Biochemist: What is the target, and where does the binder sit?

Structural biologist: It is an ACT domain-containing protein from unclassified Elusimicrobiota, possibly just one domain of it. The site is mostly beta strands, with some neighbouring loops. Our 81-residue minibinder pairs its first strand with a target strand and lays its first helix across the sheet.

Biochemist: Here are the sequences.

Target: MATQKKECYRTSIVFSLKDKVGALLSALKSFKKYRINLTRIVSRPDINKEWEYIFFIEIEGKKDSPNVKKALSELKSNTCSIYVLGTYPLKIV

Starting binder: GNENEIKMEIQIKNGKLVKLKMKIERKGGKMSKSEFDFIEEALERIYERIKESNPDLSKKDLKKLRKFLKKALKKIKKFLQ

Folding the sequences together gives this model.
């Protein structure tokens, strides 16, 4: 079958967490709960805050879809700071 | 307090850039330099992923997209102040 054109939306989020055991797993559990696939994750320590890490994640879905909204609300309650950057389309390869 | 707002929407349809919308407002406290630097890097990654994922985009549309993201970053930079 020839390649089908399919547009898939992604949402990018930047957030920070305290550097402690299980913090990332706890922060991300909402995406599993609402069956939202993470397509990318990058992290680094916060140069100015010794005990914090900053994360970039990209998830499948639109920012305003019901399940993404629920997942982001739960993520927010588990983070020191959070910025939802926006939604953009990508083709699935 | 209230949180800073960053909202961007980018739509591509039939190989053409059809929507660029932003709402970027400072409603909360000061953003750290580390957060700003990471967001700047994230916006560059978003540009590259859109470019790679949408090879039919014209050179003109890619320039519009880069200009849009640079404008967004300038507004976000105000959160440092």
């Amino acid at each position: 079958m020839a390649t089908q054109k399919k547009e898939c939306y992604r949402t990018s989020i930047v957030f920070s967490l305290k550097d402690k055991v299980g913090a990332l797993l706890s922060a991300l559990k909402s995406f599993k709960k609402y069956r939202i696939n993470l397509t990318r994750i990058v992290s680094r320590p916060d140069i100015n805050k010794e005990w914090e890490y900053i994360f970039f994640i990209e998830i499948e879905g639109k920012k305003d879809s019901p399940n993404v909204k629920k997942a982001l609300s739960e993520l927010k309650s588990n983070t020191c700071s959070i910025y939802v950057l926006g939604t953009y389309p990508l083709k699935i390869v | 307090g209230n949180e800073n707002e960053i909202k961007m929407e980018i739509q591509i349809k039939n190989g053409k850039l059809v929507k660029l919308k932003m709402k970027i407002e400072r409603k909360g406290g000061k953003m750290s330099k580390s957060e700003f630097d990471f967001i700047e890097e994230a916006l560059e990654r978003i540009y590259e992923r859109i470019k790679e994922s949408n090879p039919d985009l014209s050179k003109k549309d890619l320039k519009k997209l880069r200009k849009f993201l640079k404008k967004a970053l300038k507004k976000i930079k105000k959160f440092l102040q």

How much of what follows is measured?

Structural biologist: The structures and binding effects are all computed estimates, which only experiments could confirm.

Biochemist: What does I46->F do in the binder's first helix?

Structural biologist: It ranks about the same as the start. Isoleucine rests against target S12 and Y88, and phenylalanine keeps both and reaches G86. The binder's strand loses some contact with target T87 through P89, which may offset that gain. The starting design stays.

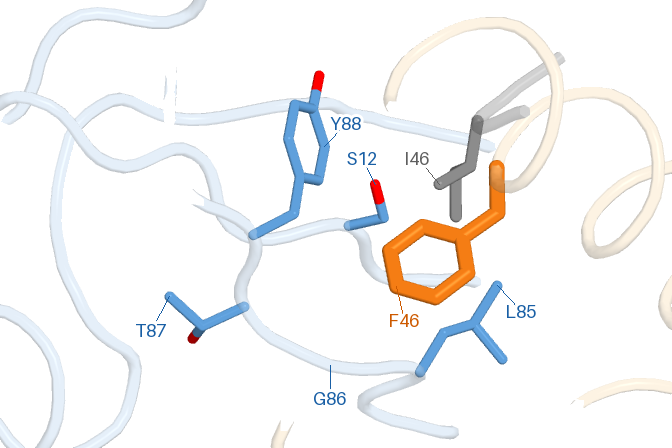
Binder I46->F beside target S12, G86 and Y88, with the old side chain gray, the new one orange and target residues blue. Here and below, any dashes link polar atoms that lie close in one sampled model; the text goes by what most predictions agree on, which may be fewer bonds.

Biochemist: And I39->Y, in the same helix?

Structural biologist: That ranks worse and is dropped. Isoleucine nestles among target V14, Y83 and L85. With tyrosine, no reliable binding arrangement is predicted, so I can only infer that this hydrophobic patch lacks room for a large ring with a hydroxyl.

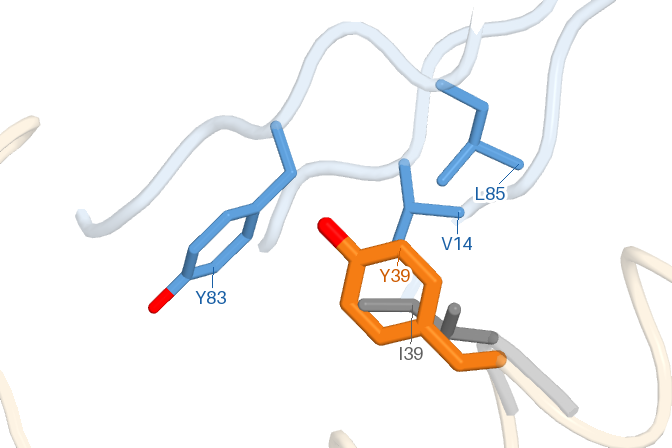
Binder I39->Y with target V14, Y83 and L85.

Biochemist: What about K7->E/S34->T?

Structural biologist: The pair is level by the score. In the binder's strand, glutamate only grazes target K63, as lysine does. In the helix, threonine keeps serine's hydrogen bonds to target D46 and N48, adds one to the I47 backbone and touches I54. These extras bring no net benefit.

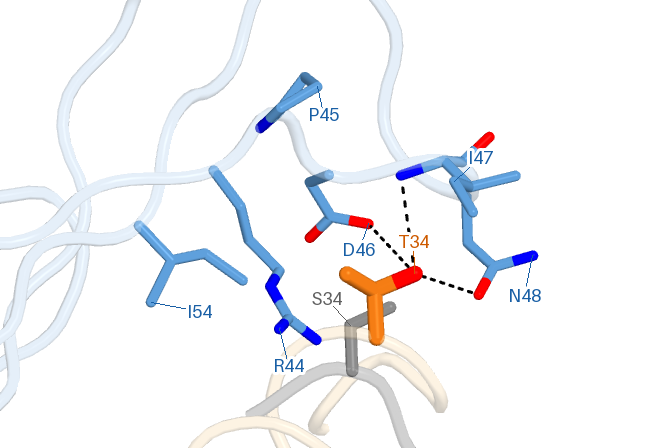
Binder S34->T near target D46, I47, N48 and I54.

Biochemist: How does M31->G/R49->M fare?

Structural biologist: Its rank is essentially unchanged. Glycine in the binder's loop gives up most of methionine's contact with target Y83. The binder's R49 forms a salt bridge with target E58 but sits near the positive R10 and R40. Methionine removes both attraction and repulsion, lying against E58 and Y88, so the effects may cancel.

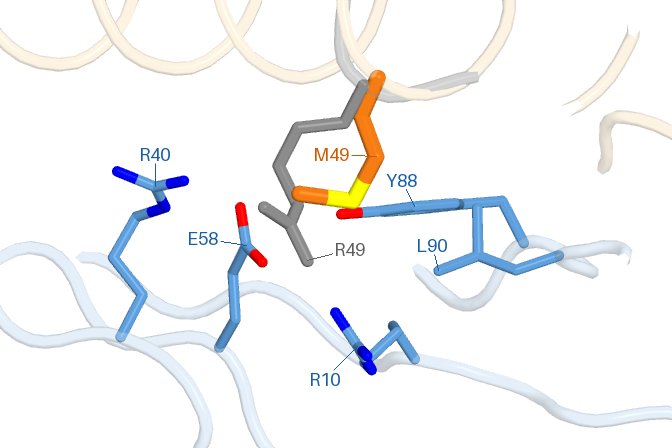
Binder R49->M among target R10, R40, E58, Y88 and L90.

Biochemist: And I6->F, in the binder's strand?

Structural biologist: It ranks alongside the start. Both side chains lie against target Y83 and L85, so the ring fits but finds no new partner.

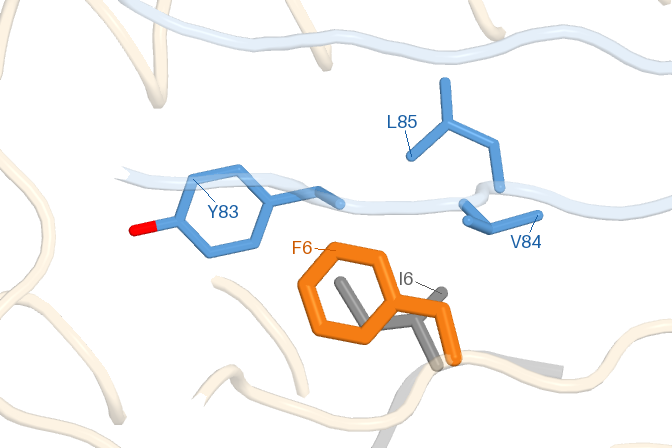
Binder I6->F beside target Y83 and L85.

Biochemist: What happens with K7->E alone?

Structural biologist: The score is about even. Lysine skims target K63 and L85, whereas glutamate now forms a salt bridge with K63. The charges suit each other, but an exposed ion pair competes with water and may be worth little.

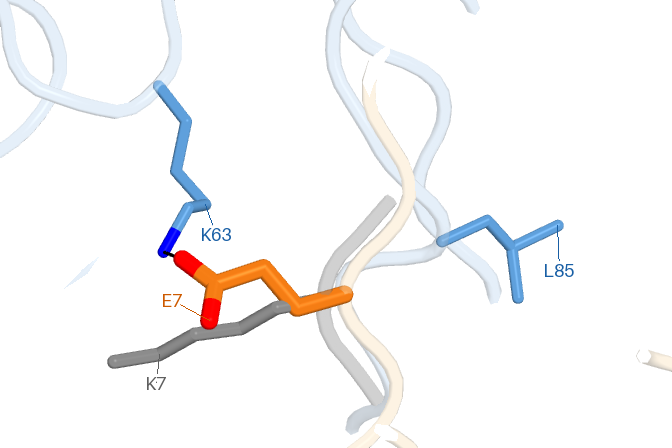
Binder K7->E with target K63 and L85.

Biochemist: And K33->R/R49->Q, both in the helix?

Structural biologist: They leave the ranking where it is. Either residue at binder position 33 merely brushes target N48. Glutamine at 49 loses the salt bridge to target E58 and makes only faint contact, again suggesting that this bridge is dispensable.

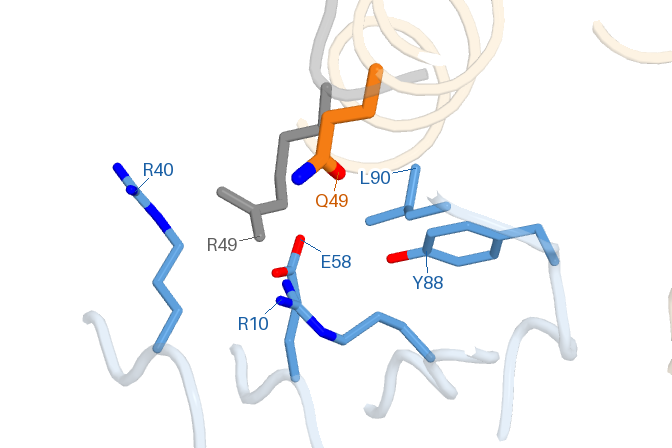
Binder R49->Q near target R10, E58, Y88 and L90.

Biochemist: What does E9->N do?

Structural biologist: It makes no real difference. This side chain in the binder's strand hardly reaches target T87 before or after, so its charge probably matters little.

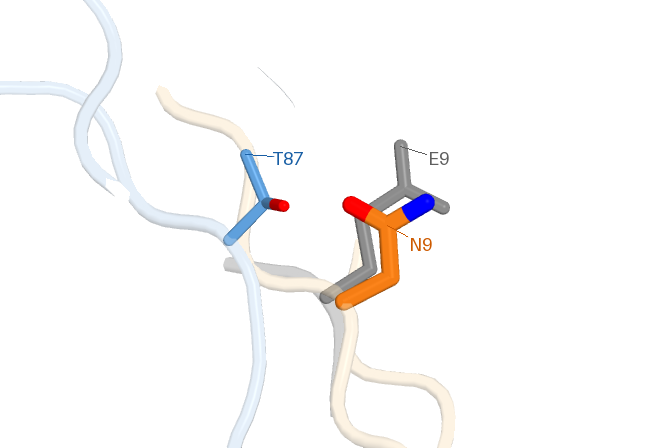
Binder E9->N beside target T87.

Biochemist: And E3->D, near the binder's N-terminus?

Structural biologist: It is comparable by the score. The shorter aspartate no longer lies against target K76, but it preserves the salt bridge to it.

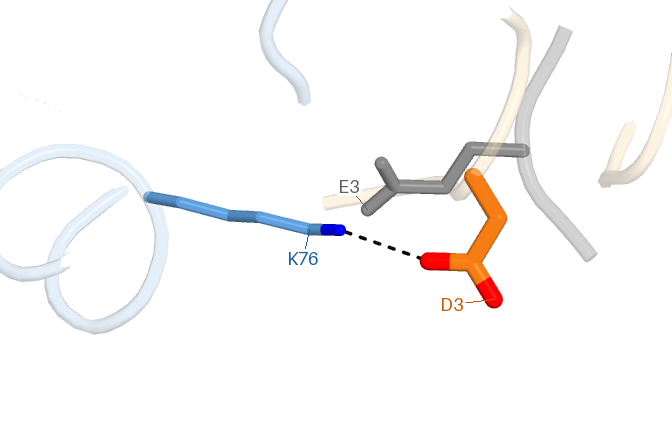
Binder E3->D with target K76.

Biochemist: How about R49->N?

Structural biologist: That ranks much like the start. Asparagine exchanges the salt bridge with target E58 for a hydrogen bond, touches Y88 and avoids the repulsion from R10 and R40. This position seems to accept quite different chemistries.

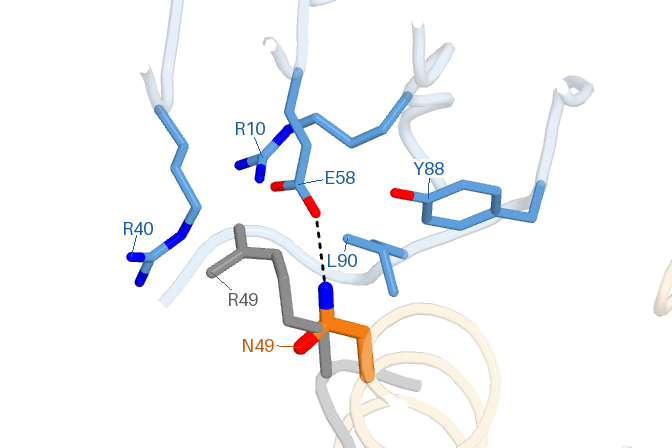
Binder R49->N among target R10, R40, E58 and Y88.

Biochemist: What comes of I6->F/S34->T together?

Structural biologist: The combination is neither superior nor inferior. Phenylalanine covers target Y83 and L85 as isoleucine does, and threonine again adds contacts with I54 and the I47 backbone. Neither substitution is carried forward.

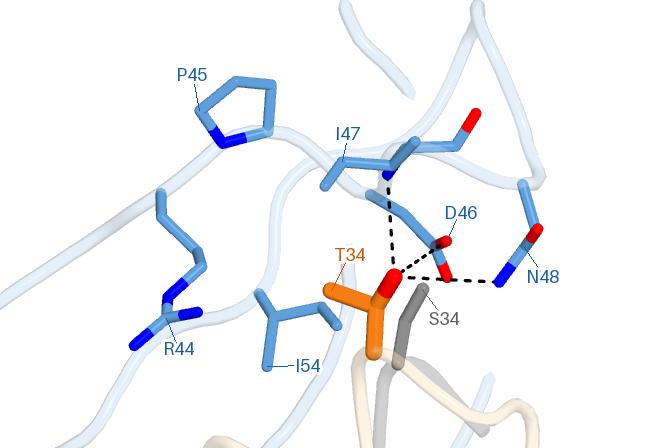
Binder S34->T beside target D46, I47, N48 and I54.

Biochemist: And E3->L?

Structural biologist: The rank holds steady. Leucine gives up the salt bridge and leans on target K76 and I82. The binder's N4 gains backbone hydrogen bonds with target I82 and V84, extending the strand pairing, while its I6 loses contact with Y83. It looks like an even trade.

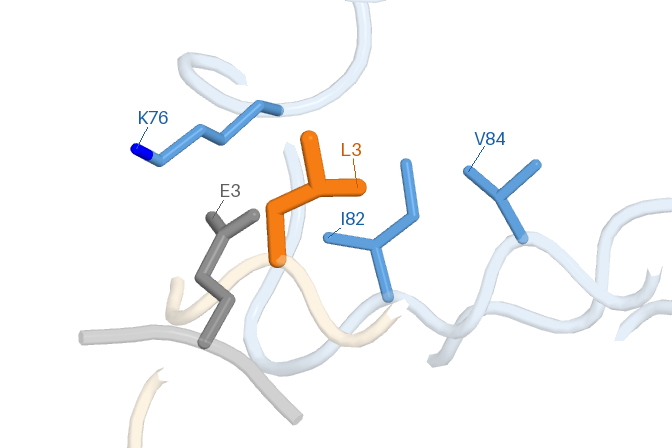
Binder E3->L near target K76, I82 and V84, with the old binder laid onto the new pose.

Biochemist: What about N54->S, in the loop after the helix?

Structural biologist: It ties, more or less. Asparagine only grazes target P89, L90 and K91, and serine makes no lasting contact, so little is lost. The starting sequence is still the best design so far.

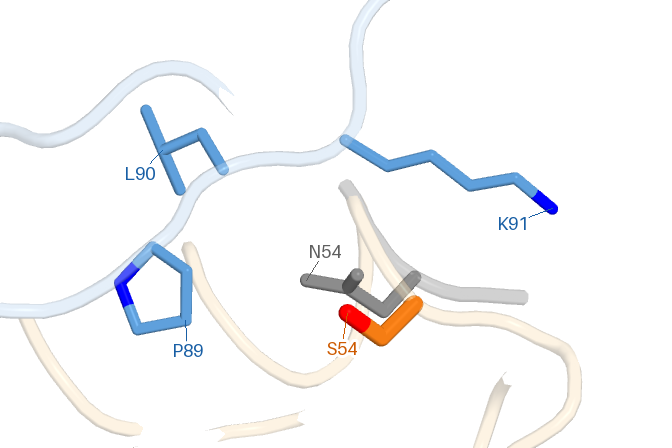
Binder N54->S near target P89, L90 and K91.

Biochemist: How does R45->Y do in the helix?

Structural biologist: It ranks better and becomes the best design so far. Arginine scarcely touches target V42, whereas tyrosine lies against R40, F56 and E58 and hydrogen-bonds to E58. The binder's R49 also no longer sits close to target R40. A neutral ring with a polar tip plausibly suits this boundary between aromatic and charged residues better than another positive charge.

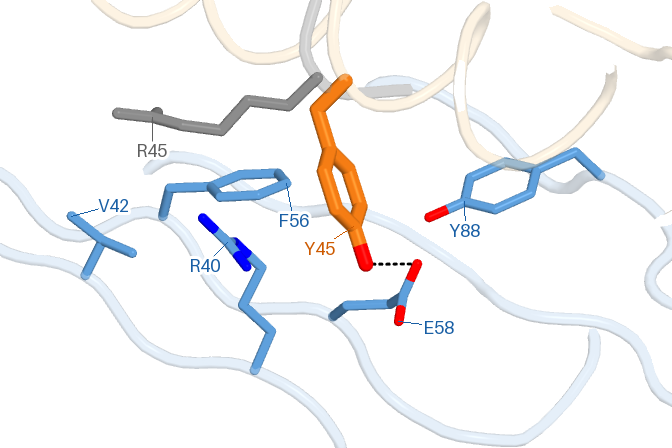
Binder R45->Y with target R40, V42, F56 and E58.

Biochemist: With Y45 in place, what does Q11->E/K70->R do?

Structural biologist: It ranks about the same and is set aside. Position 11 in the binder's strand brushes target P89 either way, and glutamate also skims Y9. Position 70, in the second helix, has no persistent target contact with either residue.

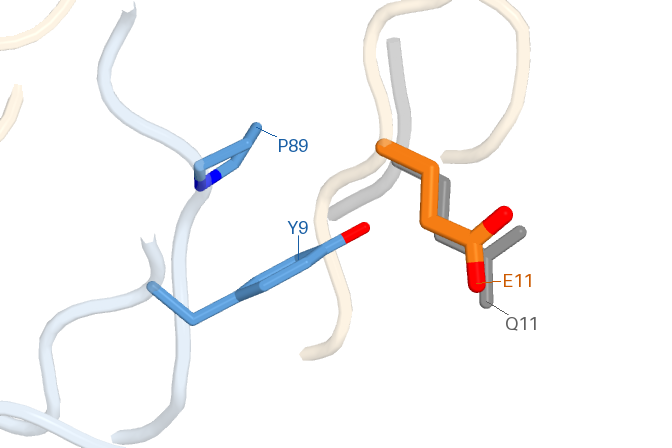
Binder Q11->E near target Y9 and P89.

Biochemist: And I46->K?

Structural biologist: That is inferior by the score, so isoleucine stays. Lysine still touches target Y88 and adds a hydrogen bond to the G86 backbone. However, the binder loses hydrogen bonds from its M8 to the target's L85 backbone and from its Y45 to target E58. Since phenylalanine is tolerated here, the likely problem is a charge in a hydrophobic spot beside the paired strands.

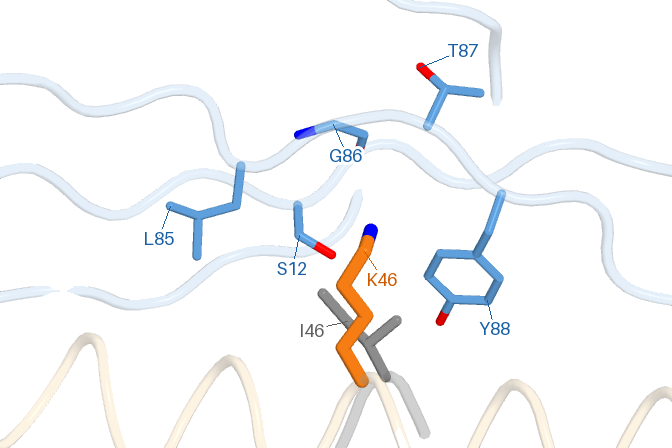
Binder I46->K beside target G86 and Y88.

Biochemist: What about E35->V, earlier in the helix?

Structural biologist: It ranks on a par with the best design so far. Glutamate has a salt bridge to target K49 and a hydrogen bond to S81, but sits near the negative D46. Valine sheds all of these, keeps the contact with I54 and adds Y83, apparently a balanced exchange.

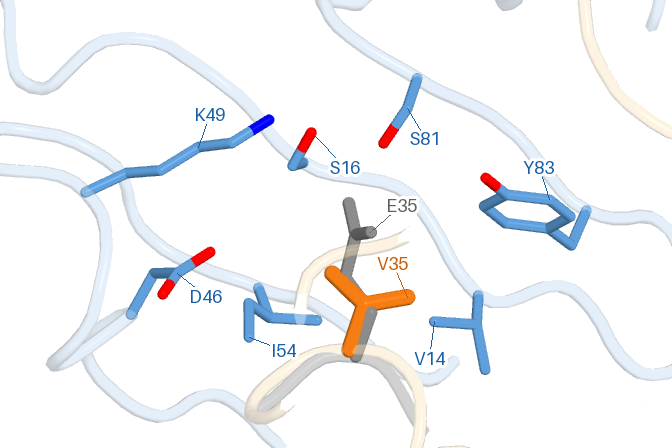
Binder E35->V among target D46, K49, I54, S81 and Y83.

Biochemist: And K7->R/M31->Y?

Structural biologist: The pair ranks far worse and is discarded. Arginine brings positive charge close to target K63, tyrosine takes over methionine's contact with Y83, and the binder's I10 loses touch with target P89. Repulsion or the ring's bulk could contribute, but neither substitution appears alone, and these contacts do not fully explain so large a drop.

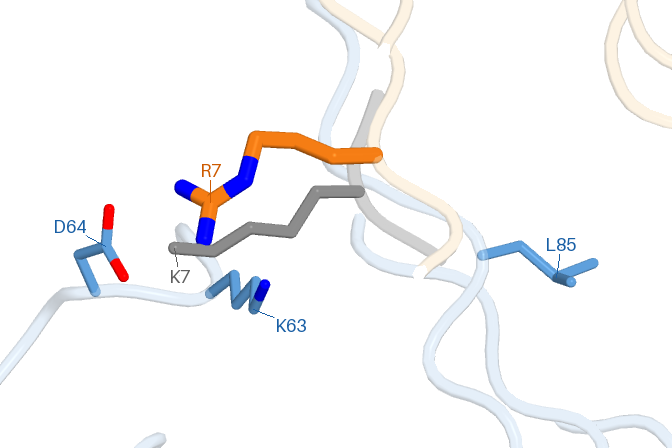
Binder K7->R near target K63, D64 and L85.

Biochemist: What does K7->D/F38->M do?

Structural biologist: This variant is far superior by the score, and both substitutions are kept. Aspartate turns a glancing contact with target K63 into a salt bridge. In the helix, methionine retains phenylalanine's contacts with target V42, R44, I54, F55 and F56, and adds V14 and S43. Its flexible chain may fit that surface better than a rigid ring. Glutamate at 7 forms a similar bridge without benefit, which hints at a role for methionine, but no variant separates the pair.

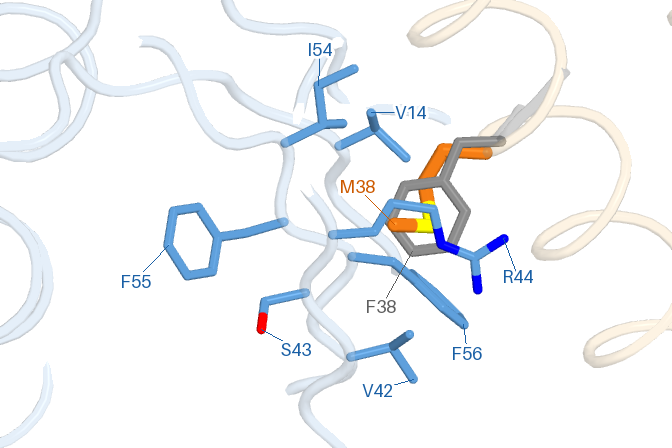
Binder F38->M among target V14, V42, S43, R44, I54, F55 and F56.

Biochemist: Which design comes out best overall?

Structural biologist: The one carrying K7->D/F38->M/R45->Y. It ranks far better than the start, and its interface is predicted with confidence.

Final binder: GNENEIDMEIQIKNGKLVKLKMKIERKGGKMSKSEFDMIEEALEYIYERIKESNPDLSKKDLKKLRKFLKKALKKIKKFLQ

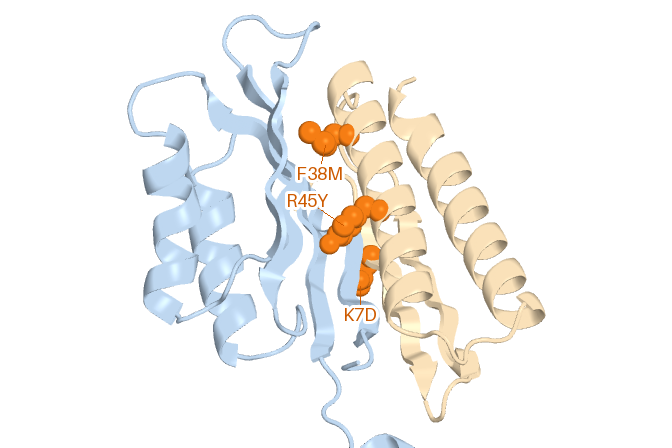
The final complex, with the target pale blue, the binder pale orange and the side chains that differ from the start as orange spheres.

Biochemist: So what does this target want from a binder?

Structural biologist: The predictions favor a paired strand beside a largely hydrophobic helix face. The binder's M8 and I10 make backbone hydrogen bonds along target L85 and T87, while its I6 and I12 cover Y83, L85 and P89. In the helix, the favored residues are methionine at 38 against target V42, I54 and F56, isoleucine at 39 against V14, Y83 and L85, and a hydrophobic side chain at 46 against Y88. Tyrosine at 45, reaching target R40, F56 and E58, is the only improvement traceable to a single substitution. Aspartate at 7, facing target K63, is favored in company with methionine at 38.

Binder positions 3, 35 and 49 tolerate both charged and uncharged residues, and extra contacts at the margins seldom change the rank. The predictions argue against tyrosine at 39, lysine at 46, and arginine at 7 combined with tyrosine at 31.